Mutations in a minibinder against a Veillonella phage protein

The starting design was a helical minibinder of 94 residues, modelled lying against a phage protein from Veillonella with one helix making most of the contact. All structures and changes in binding described here were computed, and none was measured.

Target sequence: MKKIECNYFGQGQYIYFNISRLAQLEQAIGVKAMELITTVPGLTELLHAFSIGLAHEQRQTPNWYANRIDELLEEGVTFDELSTVVLKALIGSGLLGKKAYAMAFPDEAVESDNEEVKN

Starting binder: SLEGYSREELLELMIEELKKEIPKDYEDEEDKEMAKEILDELKDKTEALMKHLGIFEELKKSDLPSVLKSENYRLFMVRINVLVAQGIEKRKAQ

In silico complex, binder last:
């Protein structure tokens, strides 16, 4: 799985999902992780995703994350920016396979798809 | 530049781009046709995802080739590919 940089809740943190965490997330939100990837997530889904995917950084509740997100929104961080971090962590888990992973993270496979010339 | 395009025009542009690219992932001609039909059915969800990921803003600020290389577009494409695959699976199960 890929660890996604997430400085919103502490400097130098990483969010990630393995199969165990994906299962915990599905149980907590009542929908399959695949459905979460294909829709715009709601607040409850986002809070549980942070609580579970950052459990190694701090063991905190969804409500703790809600309070931190209140502060982030006042500072100009958007809900869409926070949702994107979770989306990247979910894709980085490998749940969708190697093609989806390579599409989201092309720099890890080959940099030929960007405008930079490869040496 | 796409700055003068309405949201509906940008959505139609994107749907046509998806109809060119996504069917390439399927070898069976029936699957290619289903993919195109499902993309038409996904118009509202495609619009919601484009709004959520800032794709409309990126299209207006730059050009289509540049947007197609962006991270937000790649994440958008991952989601659309899953939705199309799910739609095809549902149709085959009927």
């Amino acid at each position: 799985m890929k660890k996604i940089e997430c400085n919103y809740f502490g400097q130098g943190q990483y969010i990630y999902f393995n199969i165990s965490r994906l299962a915990q997330l599905e149980q907590a939100i009542g929908v399959k992780a695949m459905e979460l990837i294909t829709t715009v997530p709601g607040l409850t889904e986002l809070l549980h995703a942070f609580s579970i995917g950052l459990a190694h950084e701090q063991r905190q509740t969804p409500n703790w994350y809600a309070n931190r997100i209140d502060e982030l929104l006042e500072e100009g961080v958007t809900f869409d920016e926070l949702s994107t971090v979770v989306l990247k962590a979910l894709i980085g888990s490998g749940l969708l396979g190697k093609k989806a992973y390579a599409m989201a993270f092309p720099d890890e496979a080959v940099e030929s798809d960007n405008e930079e010339v490869k040496n | 530049s796409l700055e003068g395009y309405s949201r509906e025009e940008l959505l139609e542009l994107m749907i046509e781009e998806l109809k060119k690219e996504i069917p390439k992932d399927y070898e069976d001609e029936e699957d290619k046709e289903m993919a195109k039909e499902i993309l038409d059915e996904l118009k509202d969800k495609t619009e919601a995802l484009m709004k959520h990921l800032g794709i409309f803003e990126e299209l207006k600020k730059s050009d289509l080739p540049s947007v197609l290389k962006s991270e937000n577009y790649r994440l958008f494409m991952v989601r659309i590919n899953v939705l199309v695959a799910q739609g095809i699976e549902k149709r085959k199960a009927q």

On the binder's helix 5, L75, V78, V82 and L83 covered a largely nonpolar target surface that included M34, T38, L87, I91, L96, A100 and M103. R74 and R79 hydrogen-bonded to the target's backbone, and E71 paired with target K88. From helix 2, H52 reached target V40 and D80, while D25 in helix 1 formed a salt bridge with target K99. Each round mutated the best design so far, called the reference, and was compared with it.

Round 1 made L75Q+N81Y in helix 5. L75 had rested against target L87 and K88, while N81 only grazed target M103. The pair was expected to hurt binding badly. Q75 kept K88 but lost L87, and Y81 lay against K99 and M103. Binder R79 shifted toward L87 and I91, giving up its hydrogen bond to T39, and R74 lost its bond to M103. A polar glutamine may suit this nonpolar patch poorly, though the bulky tyrosine could also have been responsible.

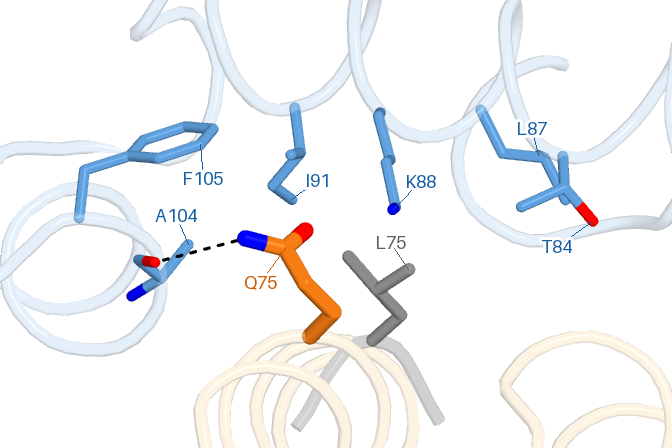
L75Q near target L87, K88 and I91, with the old side chain gray, the new one orange and the target's residues blue. Dashes in these pictures mark polar contacts in a single prediction; a bond that most other predictions lack is treated as absent in the text.

Round 2 tried R74K+N81L. R74 had hydrogen-bonded to the backbone of target M103 and leaned on M103 and P106, with N81 at the fringe of M103. The prediction was that this would be very harmful. K74 retained only P106, while L81 and binder M77 settled against M103. The added nonpolar contact apparently could not replace the arginine's hold, but the two mutations were not separated here.

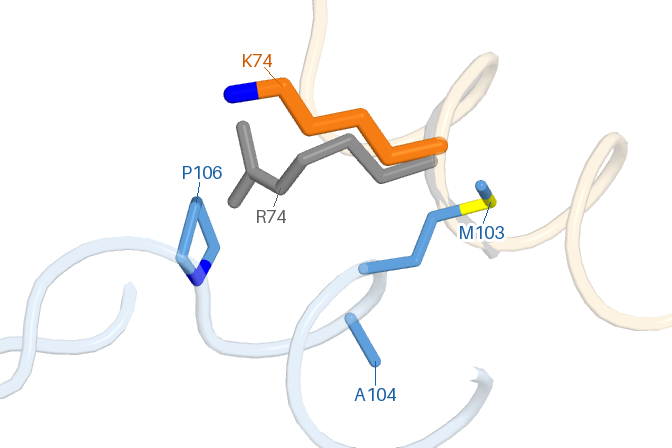
R74K beside target M103, A104 and P106.

In round 3, L13I changed a helix 1 residue that had no lasting contact with the target. It was predicted to be harmless but no help. I13 also stayed clear of the target, so exchanging these similar nonpolar side chains probably mattered little to the interface.

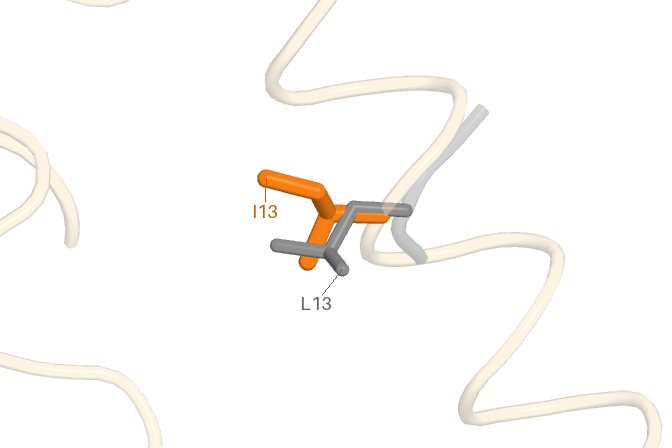
L13I, with no target residue near enough to be drawn.

Round 4 introduced M77L in helix 5, where the methionine had brushed target M103. Binding was expected to stay about the same. L77 sat more fully against M103, and binder R74 gained a hydrogen bond to the backbone of A104, but these additions brought no clear benefit and the mutation was not kept.

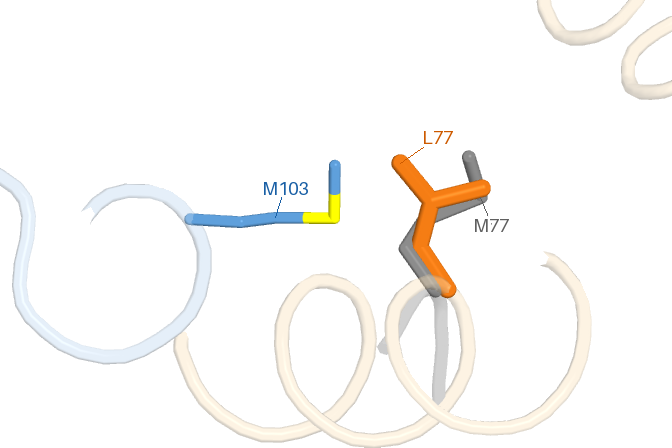
M77L next to target M103.

Round 5 placed K69R in helix 4, at a lysine that did not steadily touch the target. This was predicted to be neutral. The arginine preserved the positive charge and likewise found no regular partner, which probably explained the lack of effect.

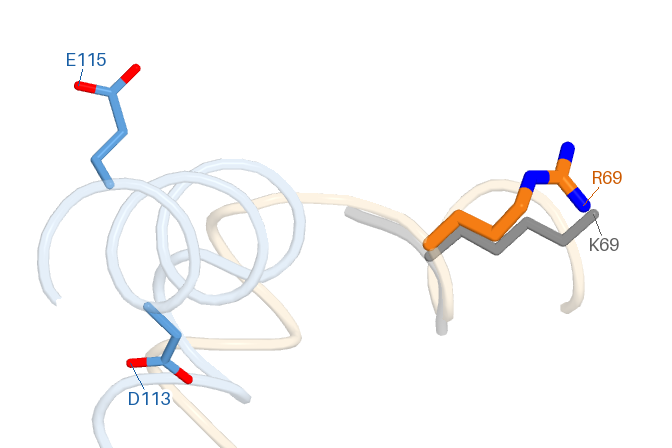
K69R with target D113 and E115.

Round 6 tested V78F. The valine sat in the middle of helix 5's binding face, among target I91, A100 and M103. The mutation was expected to hurt severely. The binder could no longer be placed on the target with confidence, so there were no reliable new contacts to read. A likely reason was that a space suited to valine had no room for a phenyl ring.

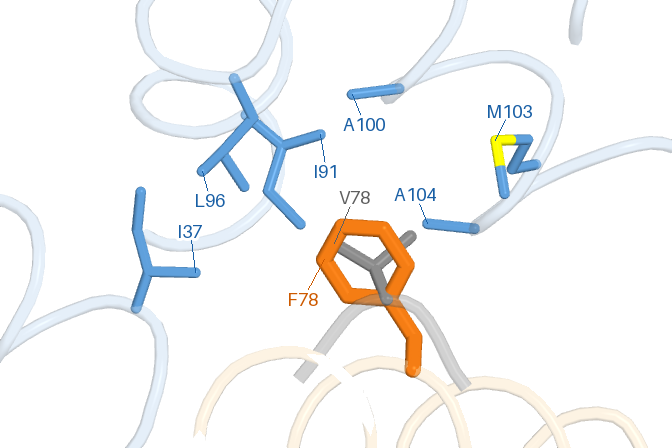
V78F among target I91, L96, A100 and M103.

Round 7 made E71M, replacing the glutamate that lay along target K88 and formed a salt bridge with it. It was predicted to do substantial harm. M71 still touched K88 and also reached F105, and binder R74 drew closer to A104, but the salt bridge was gone. Pairing with the lysine's charge seemed to be worth more than the extra nonpolar contact.

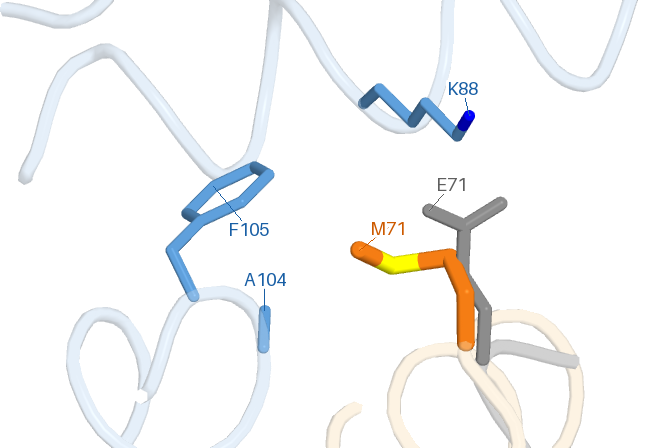
E71M near target K88, A104 and F105.

Round 8 combined R74S+R79F. R74 had held target M103 and P106, while R79 had lain against I37 and L87 and hydrogen-bonded to the backbone of I37 and T39. Together the mutations were expected to hurt greatly, and the modelled binder found no dependable position. Serine is short and phenylalanine's side chain cannot donate a hydrogen bond, so both backbone attachments were plausibly lost. Neither mutation could be blamed individually.

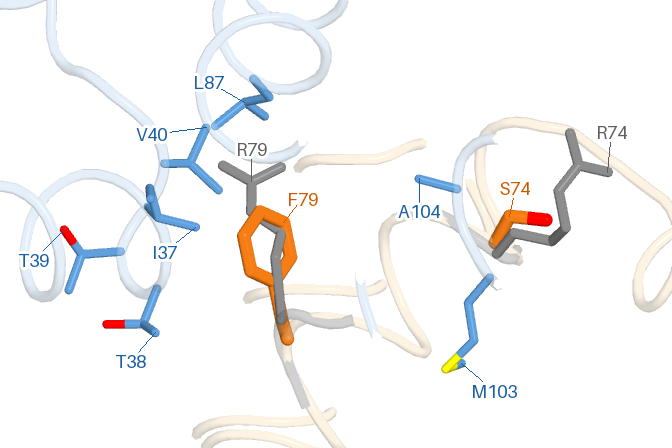
R79F and R74S with target I37, T39, L87 and M103.

Round 9 took R74K alone, again changing the arginine that bonded to target M103 and rested on P106. By itself it was predicted to be very harmful. K74 made only glancing contact with those residues and lost the hydrogen bond, enough to account for a result like that of round 2. Since the charge was unchanged, arginine's reach and its flat, hydrogen-bonding guanidinium group were probably what mattered.

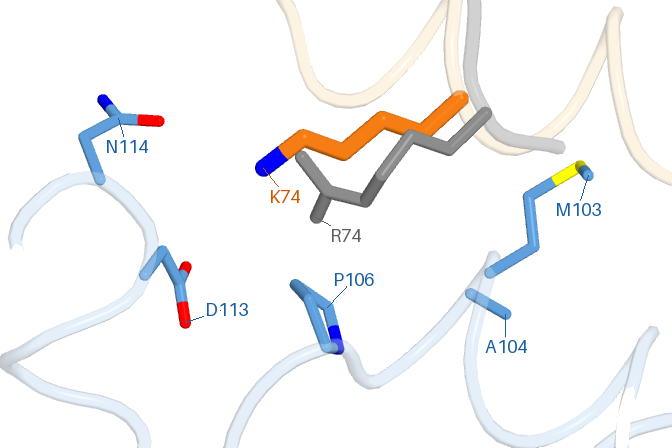
R74K with target M103, A104 and P106.

Round 10 paired L53Q+D63E. L53, in helix 2, had only skimmed target T84, and D63 lay in a loop without steady target contact. The pair was expected to help a great deal and became the reference. Q53 hydrogen-bonded to T84, E63 remained out of contact, and binder R74 bonded to the backbone of A104. Giving the threonine a polar partner was the most evident explanation, although neither mutation was tested alone.

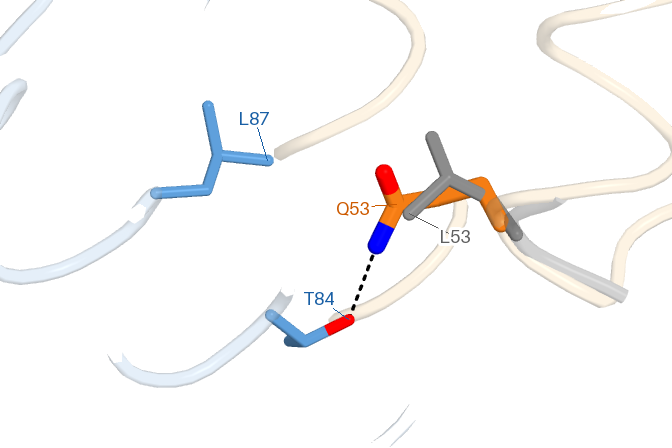
L53Q beside target T84 and L87.

Round 11 applied V78L+R79Y to this new reference. V78 had nestled among target I91, A100 and M103, and R79 had bonded to the backbone of I37 and T39. The combination was predicted to be highly harmful, and no trustworthy arrangement of the complex emerged. Leucine may have crowded the valine's site, as phenylalanine seemed to, or the loss of the arginine may have been sufficient.

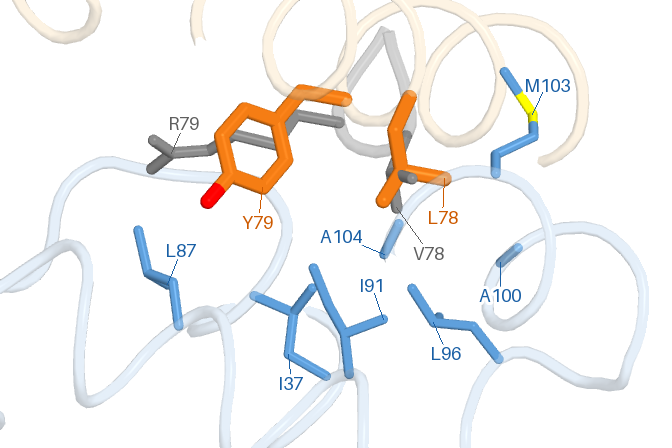
V78L and R79Y among target I37, L87, I91, A100 and M103.

In round 12, L10Q altered a helix 1 position away from the interface. The mutation was predicted to be harmless, with nothing gained, and was left out. Q10 made no lasting target contact either, so the added polarity presumably had nothing there to act on.

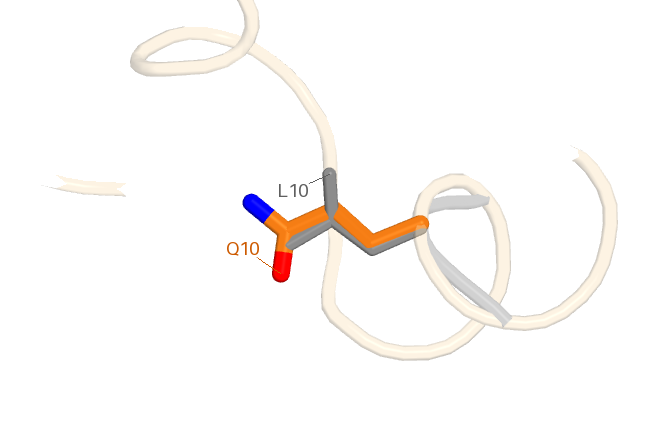
L10Q, with no target residue close enough to appear.

Round 13 made Q53H+R74W. Q53 had hydrogen-bonded to target T84, and R74 had touched M103 and P106 while bonding to the backbone of A104. Considerable harm was predicted. H53 lost T84 and only brushed L87, while W74 kept M103 without P106 or the backbone bond. Binder D25 came closer against K99. The lost hydrogen bonds were a likely cause, but their shares could not be told apart.

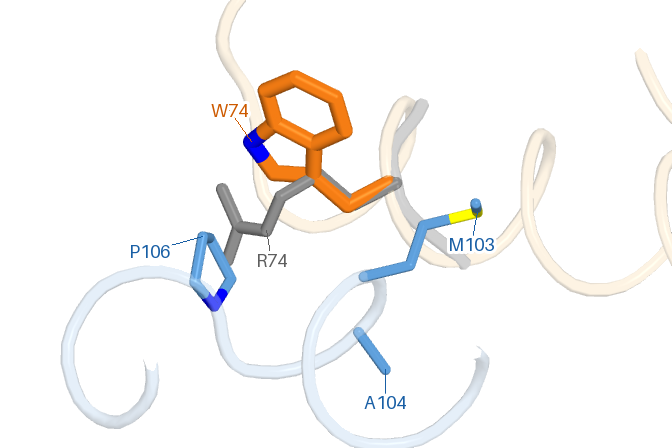
R74W against target M103, A104 and P106.

Round 14 tried R79A+Q86I. R79 had linked the backbone of target I37 and T39 and lain against L87, while Q86, farther along helix 5, had lightly touched M34 and T38. This was expected to hurt, plainly though less than the earlier losses. A79 barely reached I37 and T38, I86 rested on M34, and binder L49 met T39. Losing the arginine's bonds probably cost more than these contacts returned, though the isoleucine's own effect was unknown.

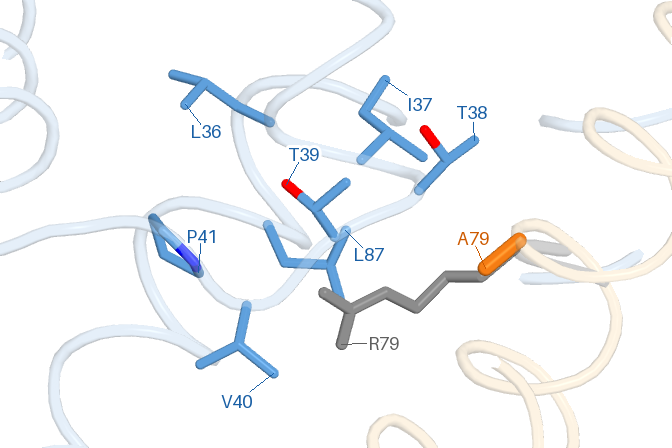
R79A near target I37, T38, T39 and L87.

Round 15 combined H52N+L75W. In the reference, H52 touched target V40 and D80 and hydrogen-bonded to S83, while L75 lay on L87 and K88. The two together were predicted to be very harmful. N52 bonded to both D80 and S83, and binder L49 met T39. W75 spread onto I91, A104 and F105 as well, while binder E71 no longer lay against K88. The large ring may have disturbed its neighbours despite touching more of the target.

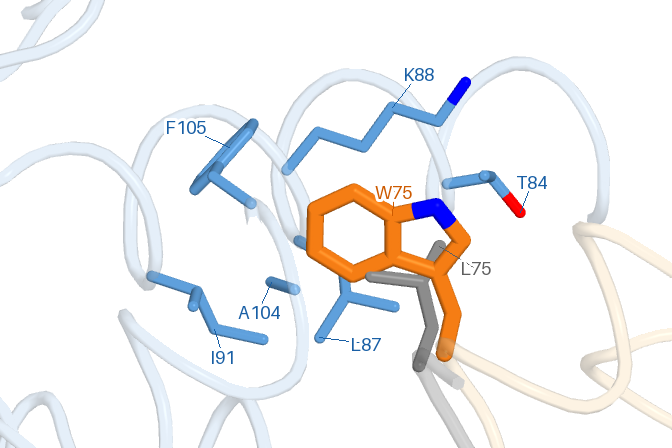
L75W among target L87, K88, I91, A104 and F105.

Round 16 made H52N alone, at the histidine that touched target V40 and D80 and bonded to S83. It was expected to help clearly, and it joined L53Q+D63E in the reference. N52 kept V40 and hydrogen-bonded to both D80 and S83, and binder L49 settled on T39. The compact amide, able to donate and accept hydrogen bonds, seemed a better match for this polar spot. The result also pointed to L75W as the source of the harm in round 15.

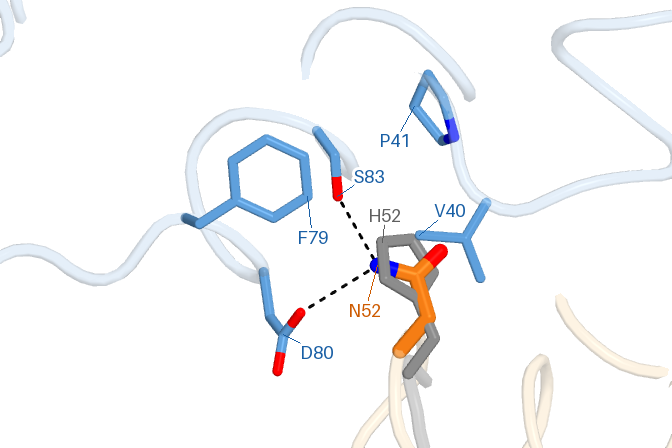
H52N with target V40, D80 and S83.

Round 17 tested M77L+R79Y. M77 had grazed target M103, and R79 had rested on I37 and L87 while bonding to the backbone of I37 and T39. The pair was expected to hurt heavily. L77 met M103, and Y79 lay against I37, L87 and I91 without the backbone bonds. Elsewhere, binder L75 gained A104, but L49 left T39, N52 lost its bond to D80, and R74 lost its bond to A104. Because M77L had been harmless on an earlier reference, the tyrosine was the likelier cause.

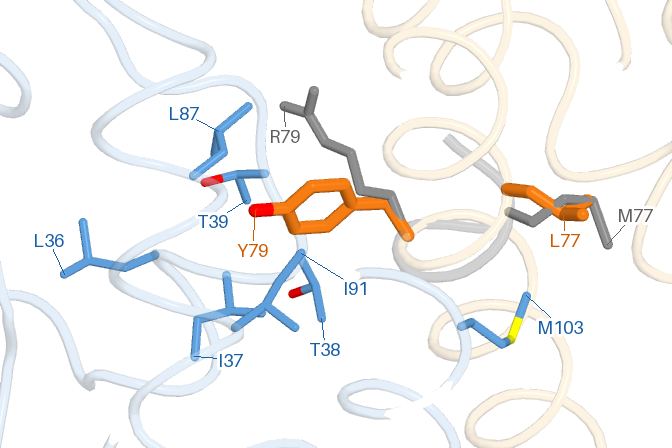
R79Y and M77L with target I37, T39, L87, I91 and M103.

The best design overall came from round 16 and carried H52N+L53Q+D63E. It was predicted to bind far better than the starting design, with a confidently modelled interface.

Final binder: SLEGYSREELLELMIEELKKEIPKDYEDEEDKEMAKEILDELKDKTEALMKNQGIFEELKKSELPSVLKSENYRLFMVRINVLVAQGIEKRKAQ

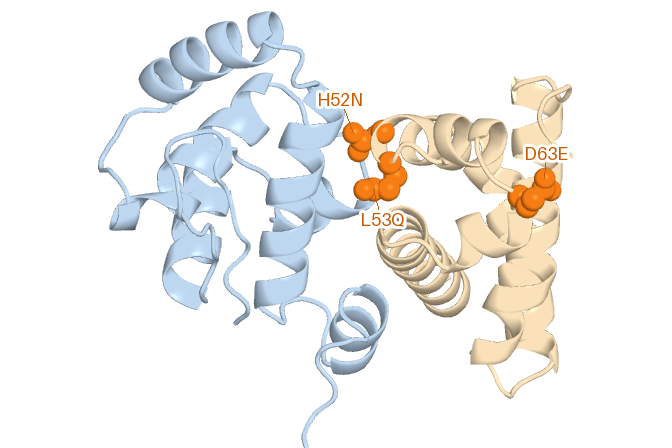
The final complex, with the target pale blue, the binder pale orange and the side chains that differ from the start as orange spheres.

For this target, the predictions favored keeping helix 5's mix of modest nonpolar side chains and charged anchors. That meant a small valine at binder position 78 against target I91, A100 and M103, leucine at 75 beside K88, and glutamate at 71 to pair with that lysine. Arginine was favored at 74, for the backbone of target M103 and A104, and at 79, for that of I37 and T39. Every design replacing either arginine fared worse, although 79 was never changed alone. Binder V82, L83 and D25 also contributed contacts but went untested.

The predicted gains came with amides on helix 2: asparagine at 52 for target D80 and S83 and, less certainly because it arrived with D63E, glutamine at 53 for T84. The mutations tried at binder positions 10, 13, 69 and 77 made little difference. The predictions argued against large rings at 75 or 78, against lysine as a stand-in for R74, and against trading a salt bridge or a hydrogen bond to the backbone for more nonpolar contact.